A nanobody against a fibronectin type-III domain of human collagen VII

The surface that this nanobody covers is formed by strands near the two ends of the target domain and by the loops that follow them. It is rich in proline, valine, leucine and isoleucine, and it also exposes backbone groups that can form hydrogen bonds. The target is a fibronectin type-III domain of the human collagen alpha-1(VII) chain, and the binder is a VHH of 112 residues. All structures and binding outcomes described here are computed, and none has been measured.

Target sequence: VEQTLRPVILGPTSILLSWNLVPEARGYRLEWRRETGLEPPQKVVLPSDVTRYQLDGLQPGTEYRLTLYTLLEGHEVATPATVVPTGPELP

Starting binder sequence: EVQLVESGGGLVQAGGSLRLSCVASGITVEDNQLAWYRQPPGNERDWVATIAGDITAYADSVKGRFTVSRDNAKNTLYLQMNSLEPEDTATYYCWDHDDRIWGQGTLVTVSS

Folding the sequences together gives this model.
Amino acid sequence: VEQTLRPVILGPTSILLSWNLVPEARGYRLEWRRETGLEPPQKVVLPSDVTRYQLDGLQPGTEYRLTLYTLLEGHEVATPATVVPTGPELP
Amino acid sequence: EVQLVESGGGLVQAGGSLRLSCVASGITVEDNQLAWYRQPPGNERDWVATIAGDITAYADSVKGRFTVSRDNAKNTLYLQMNSLEPEDTATYYCWDHDDRIWGQGTLVTVSS
Repeated sequence: VEQTLRPVILGPTSILLSWNLVPEARGYRLEWRRETGLEPPQKVVLPSDVTRYQLDGLQPGTEYRLTLYTLLEGHEVATPATVVPTGPELP
Repeated sequence: EVQLVESGGGLVQAGGSLRLSCVASGITVEDNQLAWYRQPPGNERDWVATIAGDITAYADSVKGRFTVSRDNAKNTLYLQMNSLEPEDTATYYCWDHDDRIWGQGTLVTVSS
């Protein structure tokens, strides 16, 4: 299963994520956390027909580690971790 | 060296239109995530619009009035601003997210 997680930065506090539809998927799980933070990852589980999700309320100028899991019958496949910064902290 | 140079700012009456340009060098506008930000006088710099590949996105305050686009042959990013309001008065900046570079800014003043 080929899968990519494609971030688009919507300013300092939001990231739009998109990915490929996987026909055999039962759904997807998106996980994210600050790259250097100590908090546990946040997550959301999404229906099999959803290929975009907007993250809001993020910290500005901050790197986030993002992983998408494609949920299949009996197993799941993760993307490689993607690390992206949000838009710049205000001057 | 990556450089972004904005132009097209000026004085315009409320309800008017203006197109800003951001000429890039050292990068290809087609390949980078680029954005417009603005800084109203005495206030913080705010995100306005992003263009990346075929994706465009806008702040709620400008949706339906502003359009971001690019001309790959001229290596230029544009911001078309229609139905301008006095609240749109700001210095507008081009931002290259991939290289974390700002342009110098261009001032837009919208008079009532």

Numbering runs sequentially along each chain and follows no antibody scheme. In the starting model, the binder's CDR1 and CDR2 lie along the target strand from P7 to G11, while CDR3 and several framework residues meet the stretch from P85 to P91. All substitutions are in the binder, and each mutant is made from, and compared with, the best design so far.

1. The first mutant is Q33M+W95L+R100M. In CDR1, Q33 hydrogen-bonds to the backbone of target P7 and I9. In CDR3, W95 rests against target P88 and R100 grazes P85. The model says this combination greatly weakens the interface, and it finds no reliable binding arrangement. Methionine cannot replace an amide's hydrogen bonds and leucine offers proline less surface than tryptophan does, but the effects cannot be separated.

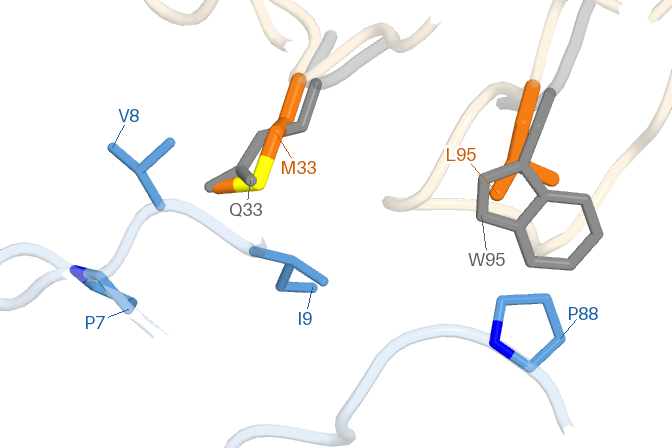
Q33M and W95L near target P7, V8, I9 and P88, with old side chains in gray, new ones in orange and target residues in blue. The close-ups each come from a single predicted structure, whose polar contacts are dashed; the description keeps to bonds found in a majority of the models.

2. A57W enlarges a CDR2 alanine that touches target L10. If it is introduced, the predicted verdict for binding is impairment. The tryptophan keeps L10 and reaches target L16 and R52, and binder W47 gains a hydrogen bond to the L10 backbone. The added contacts do not explain the loss, though fitting the large ring may carry a cost.

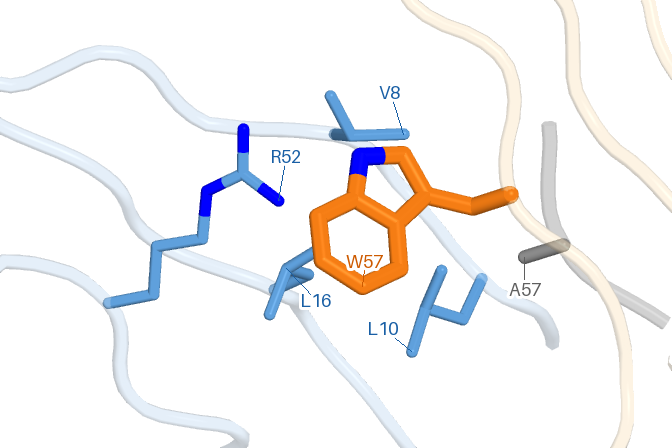
A57W with target V8, L10, L16 and R52.

3. T50G removes a CDR2 side chain from a position that hydrogen-bonds to the backbone of target I9. Scored against the target, this mutant shows a large loss in predicted affinity, and its placement becomes uncertain. Glycine has no hydroxyl to offer the strand and probably leaves a gap beside it.

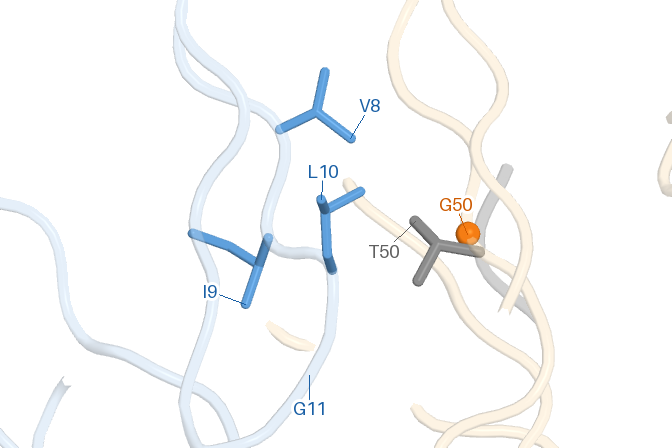
T50G beside target V8, I9, L10 and G11.

4. Q33S+T50Y+A52V changes the binder residues that bond to the backbone of target P7 and I9, along with A52, which touches target V8. With these substitutions, the binder is expected to hold the target far less firmly, and no dependable complex emerges. Serine may be too short to reach the strand and tyrosine too bulky to fit against it, although no one change can be blamed.

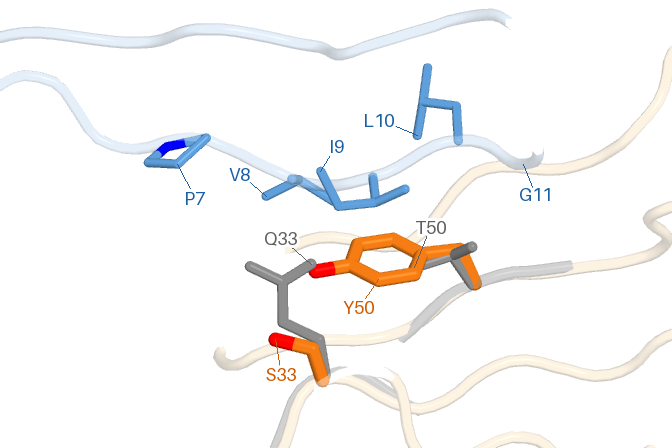
T50Y and Q33S, with the mutant laid onto the earlier design's pose, beside target P7 to G11.

5. I55L exchanges a CDR2 isoleucine, which lies against target V8, for its isomer. The model says this strengthens the interface, and the mutant becomes the best design so far. Leucine keeps the contact with V8. Elsewhere, binder Q33 now nestles against V8 and I9 and binder T50 against V8, while binder A52 and A57 loosen their contacts. Moving the branch point outward seems to let the hydrogen-bonding residues sit more snugly on the strand.

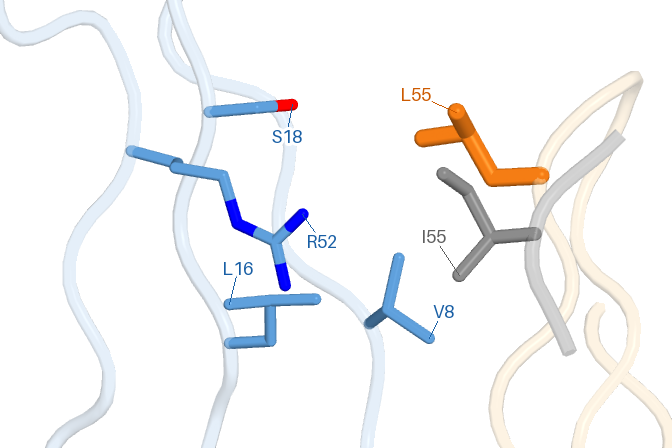
I55L with target V8, L16, S18 and R52.

6. Q33N shortens by one methylene the glutamine that bonds to the backbone of target P7 and I9 and touches V8 and I9. If it is introduced, the computed verdict is severe impairment, with no trustworthy placement of the binder. The amide is retained, so the likely difficulty is its reach in this particular setting.

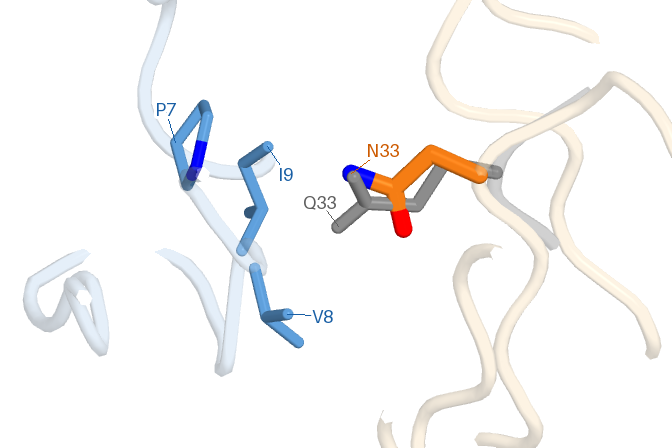
Q33N facing target P7, V8 and I9.

7. G53D puts an acidic side chain at a CDR2 position that has no lasting contact with the target. This mutant shows essentially no change in predicted affinity and is not carried forward. The aspartate makes no steady contact either, though its neighbor D54 forms a salt bridge with target R6. That pairing evidently brings little net benefit here, perhaps because water competes for exposed charges.

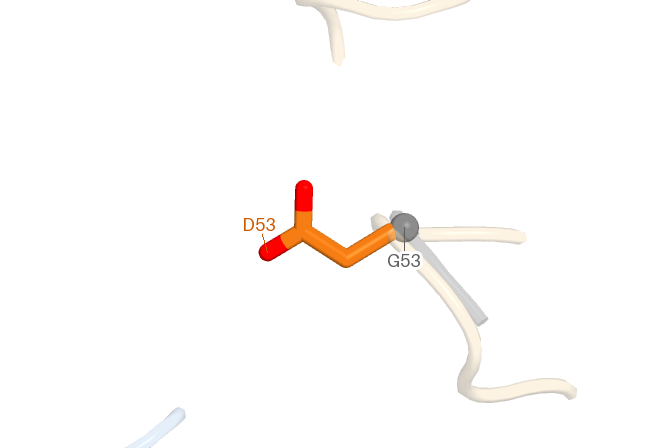
G53D, with no target residue close enough to be drawn.

8. In Q33R+H97Q+R100M, every replaced residue hydrogen-bonds to the target backbone: Q33 at P7 and I9, H97 at P85, and R100 at T86. Q33 also touches target V8 and I9, and H97 touches I9 and P85. With this set, the modelled binder holds the target much less firmly and has no well-defined position. Disturbing both strands' partners at once is a plausible cause, but the share of each substitution is unknown.

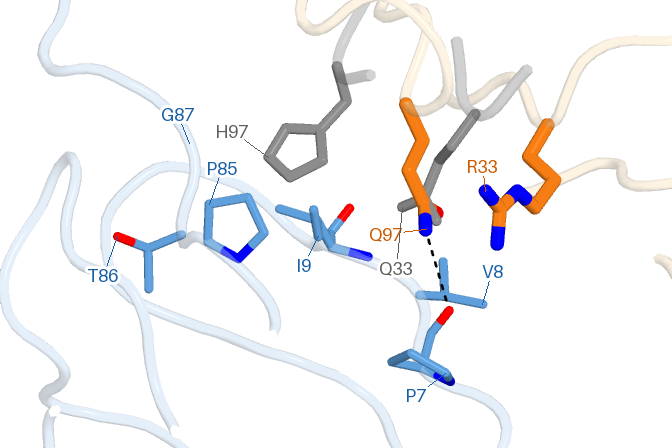
H97Q and Q33R among target P7, V8, I9, P85, T86 and G87.

9. E30S+Q33N+D98Y replaces Q33, still bonded to the backbone of target P7 and I9, along with E30 in CDR1 and D98 in CDR3, neither of which touches the target steadily. The model says the interface is strengthened, and this is now the best design so far. N33 keeps the backbone bonds and touches I9, while S30 stays clear. Y98 lies against target P85, which binder H97 releases, and binder D54 pairs with target R6. Aromatic rings pack well on proline, so the tyrosine is a plausible contributor, though its effect is not isolated. Since Q33N alone was strongly disfavored, the asparagine appears to depend on one or both accompanying changes.

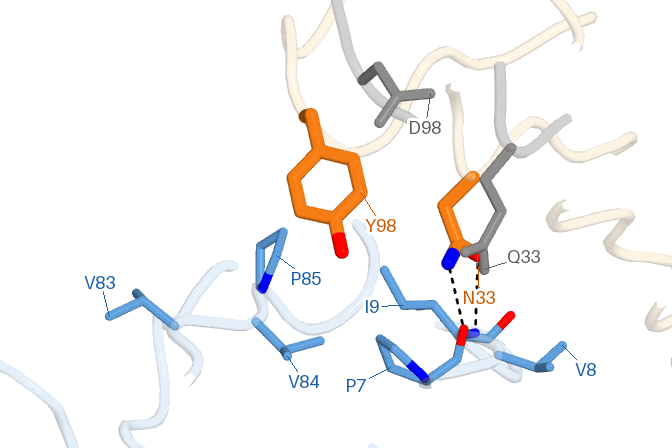
Q33N and D98Y with target P7, V8, I9, V83, V84 and P85.

10. N33Y puts an aromatic ring in place of the amide that bonds to the backbone of target P7 and I9 and touches I9. If it is introduced, the expected verdict is marked impairment, and the model cannot settle on a complex. Tyrosine is probably too large for the site and holds its hydroxyl too far out to make the same bonds.

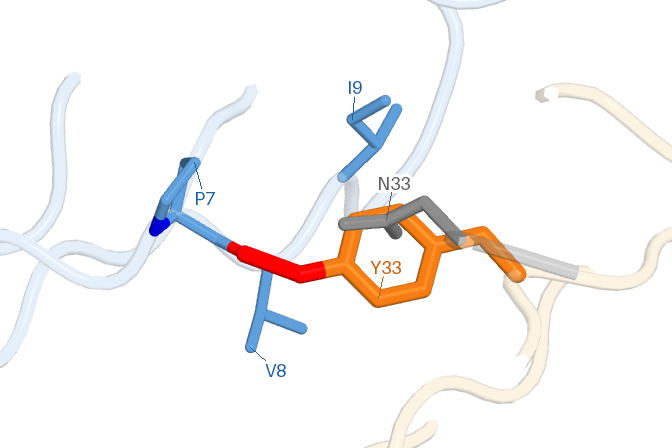
N33Y facing target P7, V8 and I9.

11. V29L lengthens a CDR1 residue that makes no persistent contact with the target. Scored against the target, the mutant shows a gain in predicted affinity and becomes the best design so far. The leucine also stays out of the interface, so contacts do not explain the gain. An effect on the shape of the loop that carries N33 is one possibility.

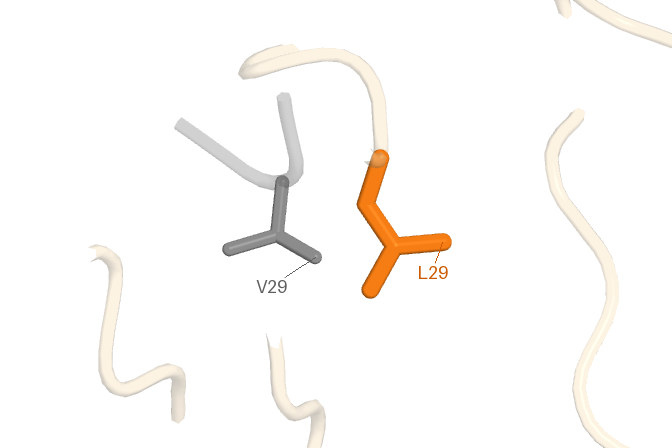
V29L, with the old binder laid onto the new pose and no target residue close enough to be drawn.

12. A57L enlarges the alanine that now only brushes target V8 and L10. With it, the binder is predicted to hold the target far less firmly, and no convincing arrangement is found. Together with A57W, this suggests that a small residue suits the position despite its hydrophobic neighbors. Size alone cannot explain why the bigger tryptophan did less harm, and it was tried in an earlier design.

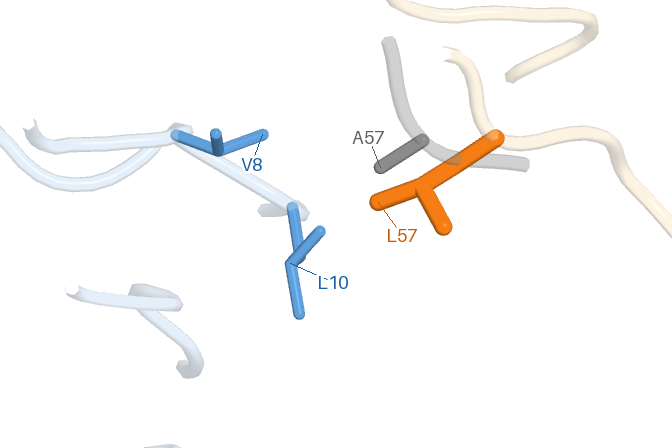
A57L beside target V8 and L10.

13. N33Q+L55I+Y98D restores three starting residues. Beforehand, N33 bonds to the backbone of target P7 and I9 and touches I9, L55 lies against target R6 and V8, and Y98 covers target P85. The model says the reversal weakens the interface. Q33 keeps the backbone bonds but not the packing against I9, I55 touches only V8, and D98 leaves the target. Binder D54 loses target R6 and binder Y37 loses G11. Some earlier contacts return, including the bond from binder H97 to the P85 backbone, but they apparently do not compensate.

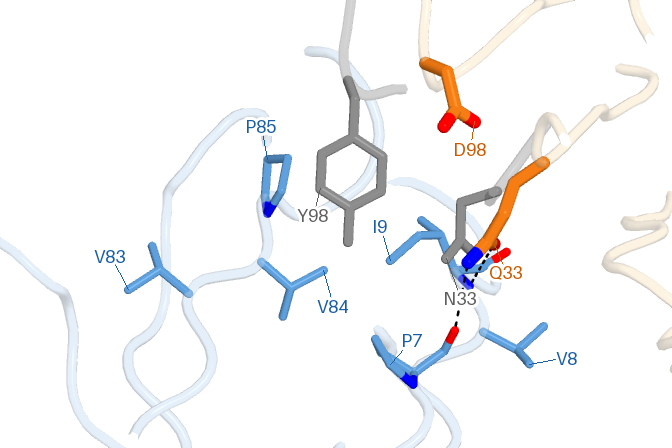
N33Q and Y98D with target P7, V8, I9, V83, V84 and P85.

14. N32S+N33D+T50Y alters N32, which skims target P7, together with N33 and T50, which bond to the backbone of that strand and touch I9 and V8 respectively. If these are introduced, the computed verdict is severe impairment, without a credible binding position. Aspartate lacks the amide hydrogens that asparagine can donate to a carbonyl, and tyrosine may crowd the strand. Either could account for the result.

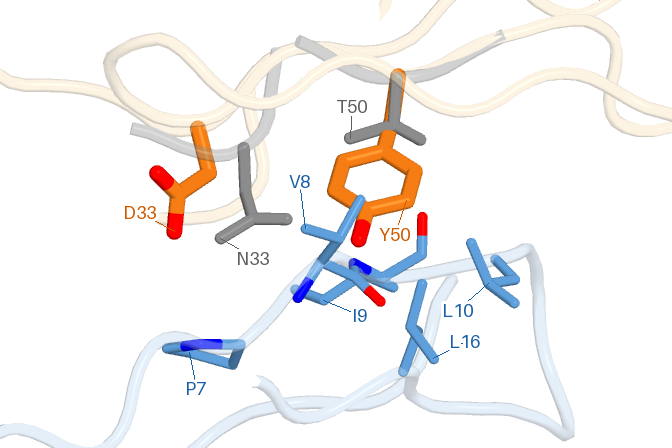
T50Y and N33D, with the mutant laid onto the earlier design's pose, near target P7, V8, I9, L10 and L16.

15. G53Q adds a neutral polar side chain where the glycine makes only glancing contact with target R6. The mutant shows about the same predicted affinity and is not kept. The glutamine finds no steady partner on the target. Like the aspartate tried earlier, it probably points into solvent.

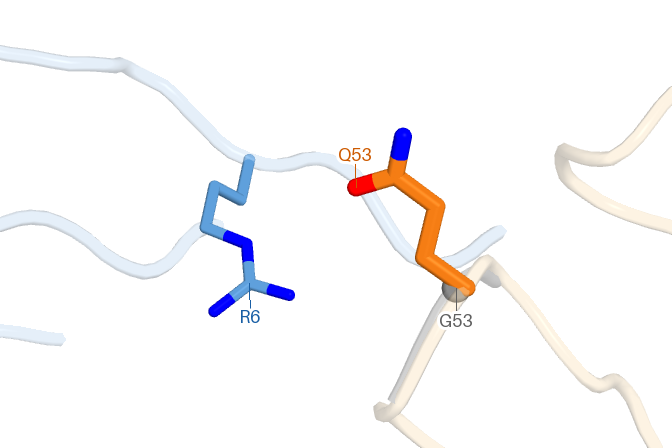
G53Q near target R6.

16. T50V swaps a hydroxyl for a methyl group in the residue that touches target V8 and bonds to the I9 backbone. With it, the binder is expected to hold the target much less firmly. Valine still touches V8, but the hydrogen bond is gone. Binder N33 also loses its bond to P7, and binder D54 and L55 lose R6, despite added contacts from binder Y37 to P12 and H97 to P85. Because valine and threonine have nearly the same shape, this points to the hydroxyl as the feature that matters.

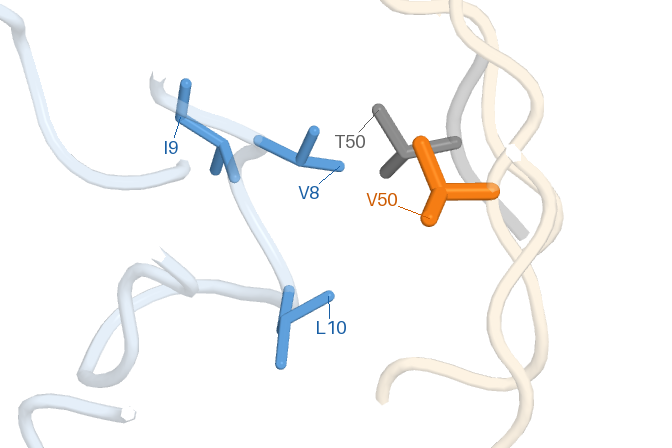
T50V beside target V8, I9 and L10.

17. L55G removes the side chain that lies against target R6 and V8. The model says this greatly weakens the interface. Glycine scarcely reaches V8, and the salt bridge from binder D54 to R6 disappears, as does the contact of binder Y37 with G11. The leucine probably both covers a hydrophobic patch and steadies CDR2 on the target.

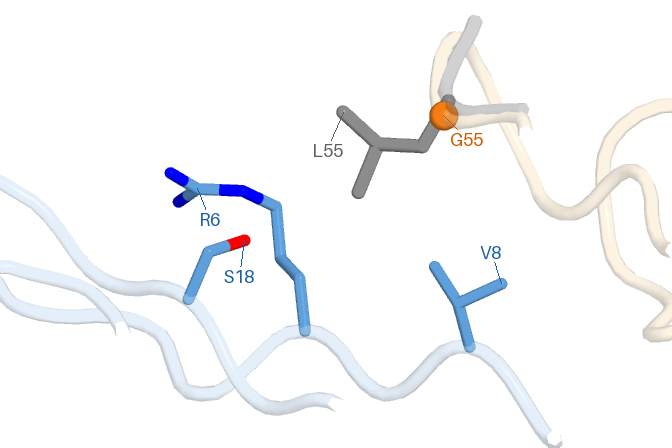
L55G with target R6, V8 and S18.

The best design overall is mutant 11, which carries V29L+E30S+Q33N+I55L+D98Y. Its predicted binding is far better than that of the starting design, and its interface is modelled with confidence.

Final binder sequence: EVQLVESGGGLVQAGGSLRLSCVASGITLSDNNLAWYRQPPGNERDWVATIAGDLTAYADSVKGRFTVSRDNAKNTLYLQMNSLEPEDTATYYCWDHYDRIWGQGTLVTVSS

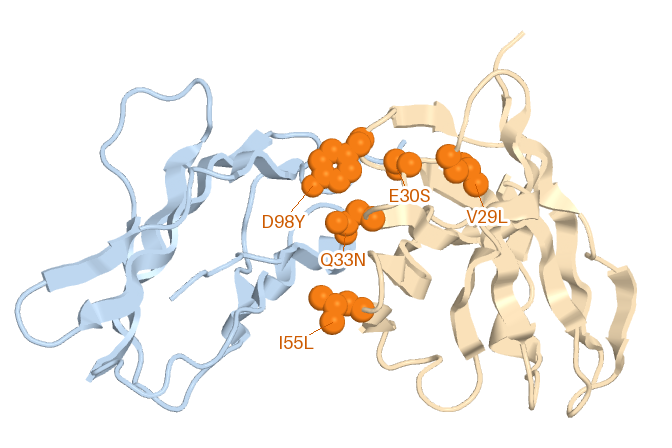
The whole final complex, with the target in pale blue, the binder in pale orange and the side chains that differ from the start as orange spheres.

Against this target, the predictions favor a binder that hydrogen-bonds to the backbone at P7 and I9 and packs closely around those bonds. Binder position 50 calls for threonine with its hydroxyl. Position 33 calls for an amide, either glutamine or, in company with S30 and Y98, asparagine. Position 55 does best with leucine over target V8 and R6, and leucine is also preferred at 29, outside the interface.

Aromatic residues cover much of the remaining surface in the final model: binder Y98 on target P85, W95 and W102 on P88, W47 on L10 and G11, Y37 on G11 and L90, and H97 on I9. Salt bridges join binder D54 to target R6 and binder R100 to target E63. None of these residues was varied alone, so their individual worth is uncertain.

The predictions disfavor losing the hydroxyl at binder position 50, placing tyrosine at 33, stripping the side chain from 55, and replacing A57 with a bulky residue. Position 53 accepts aspartate or glutamine without predicted benefit.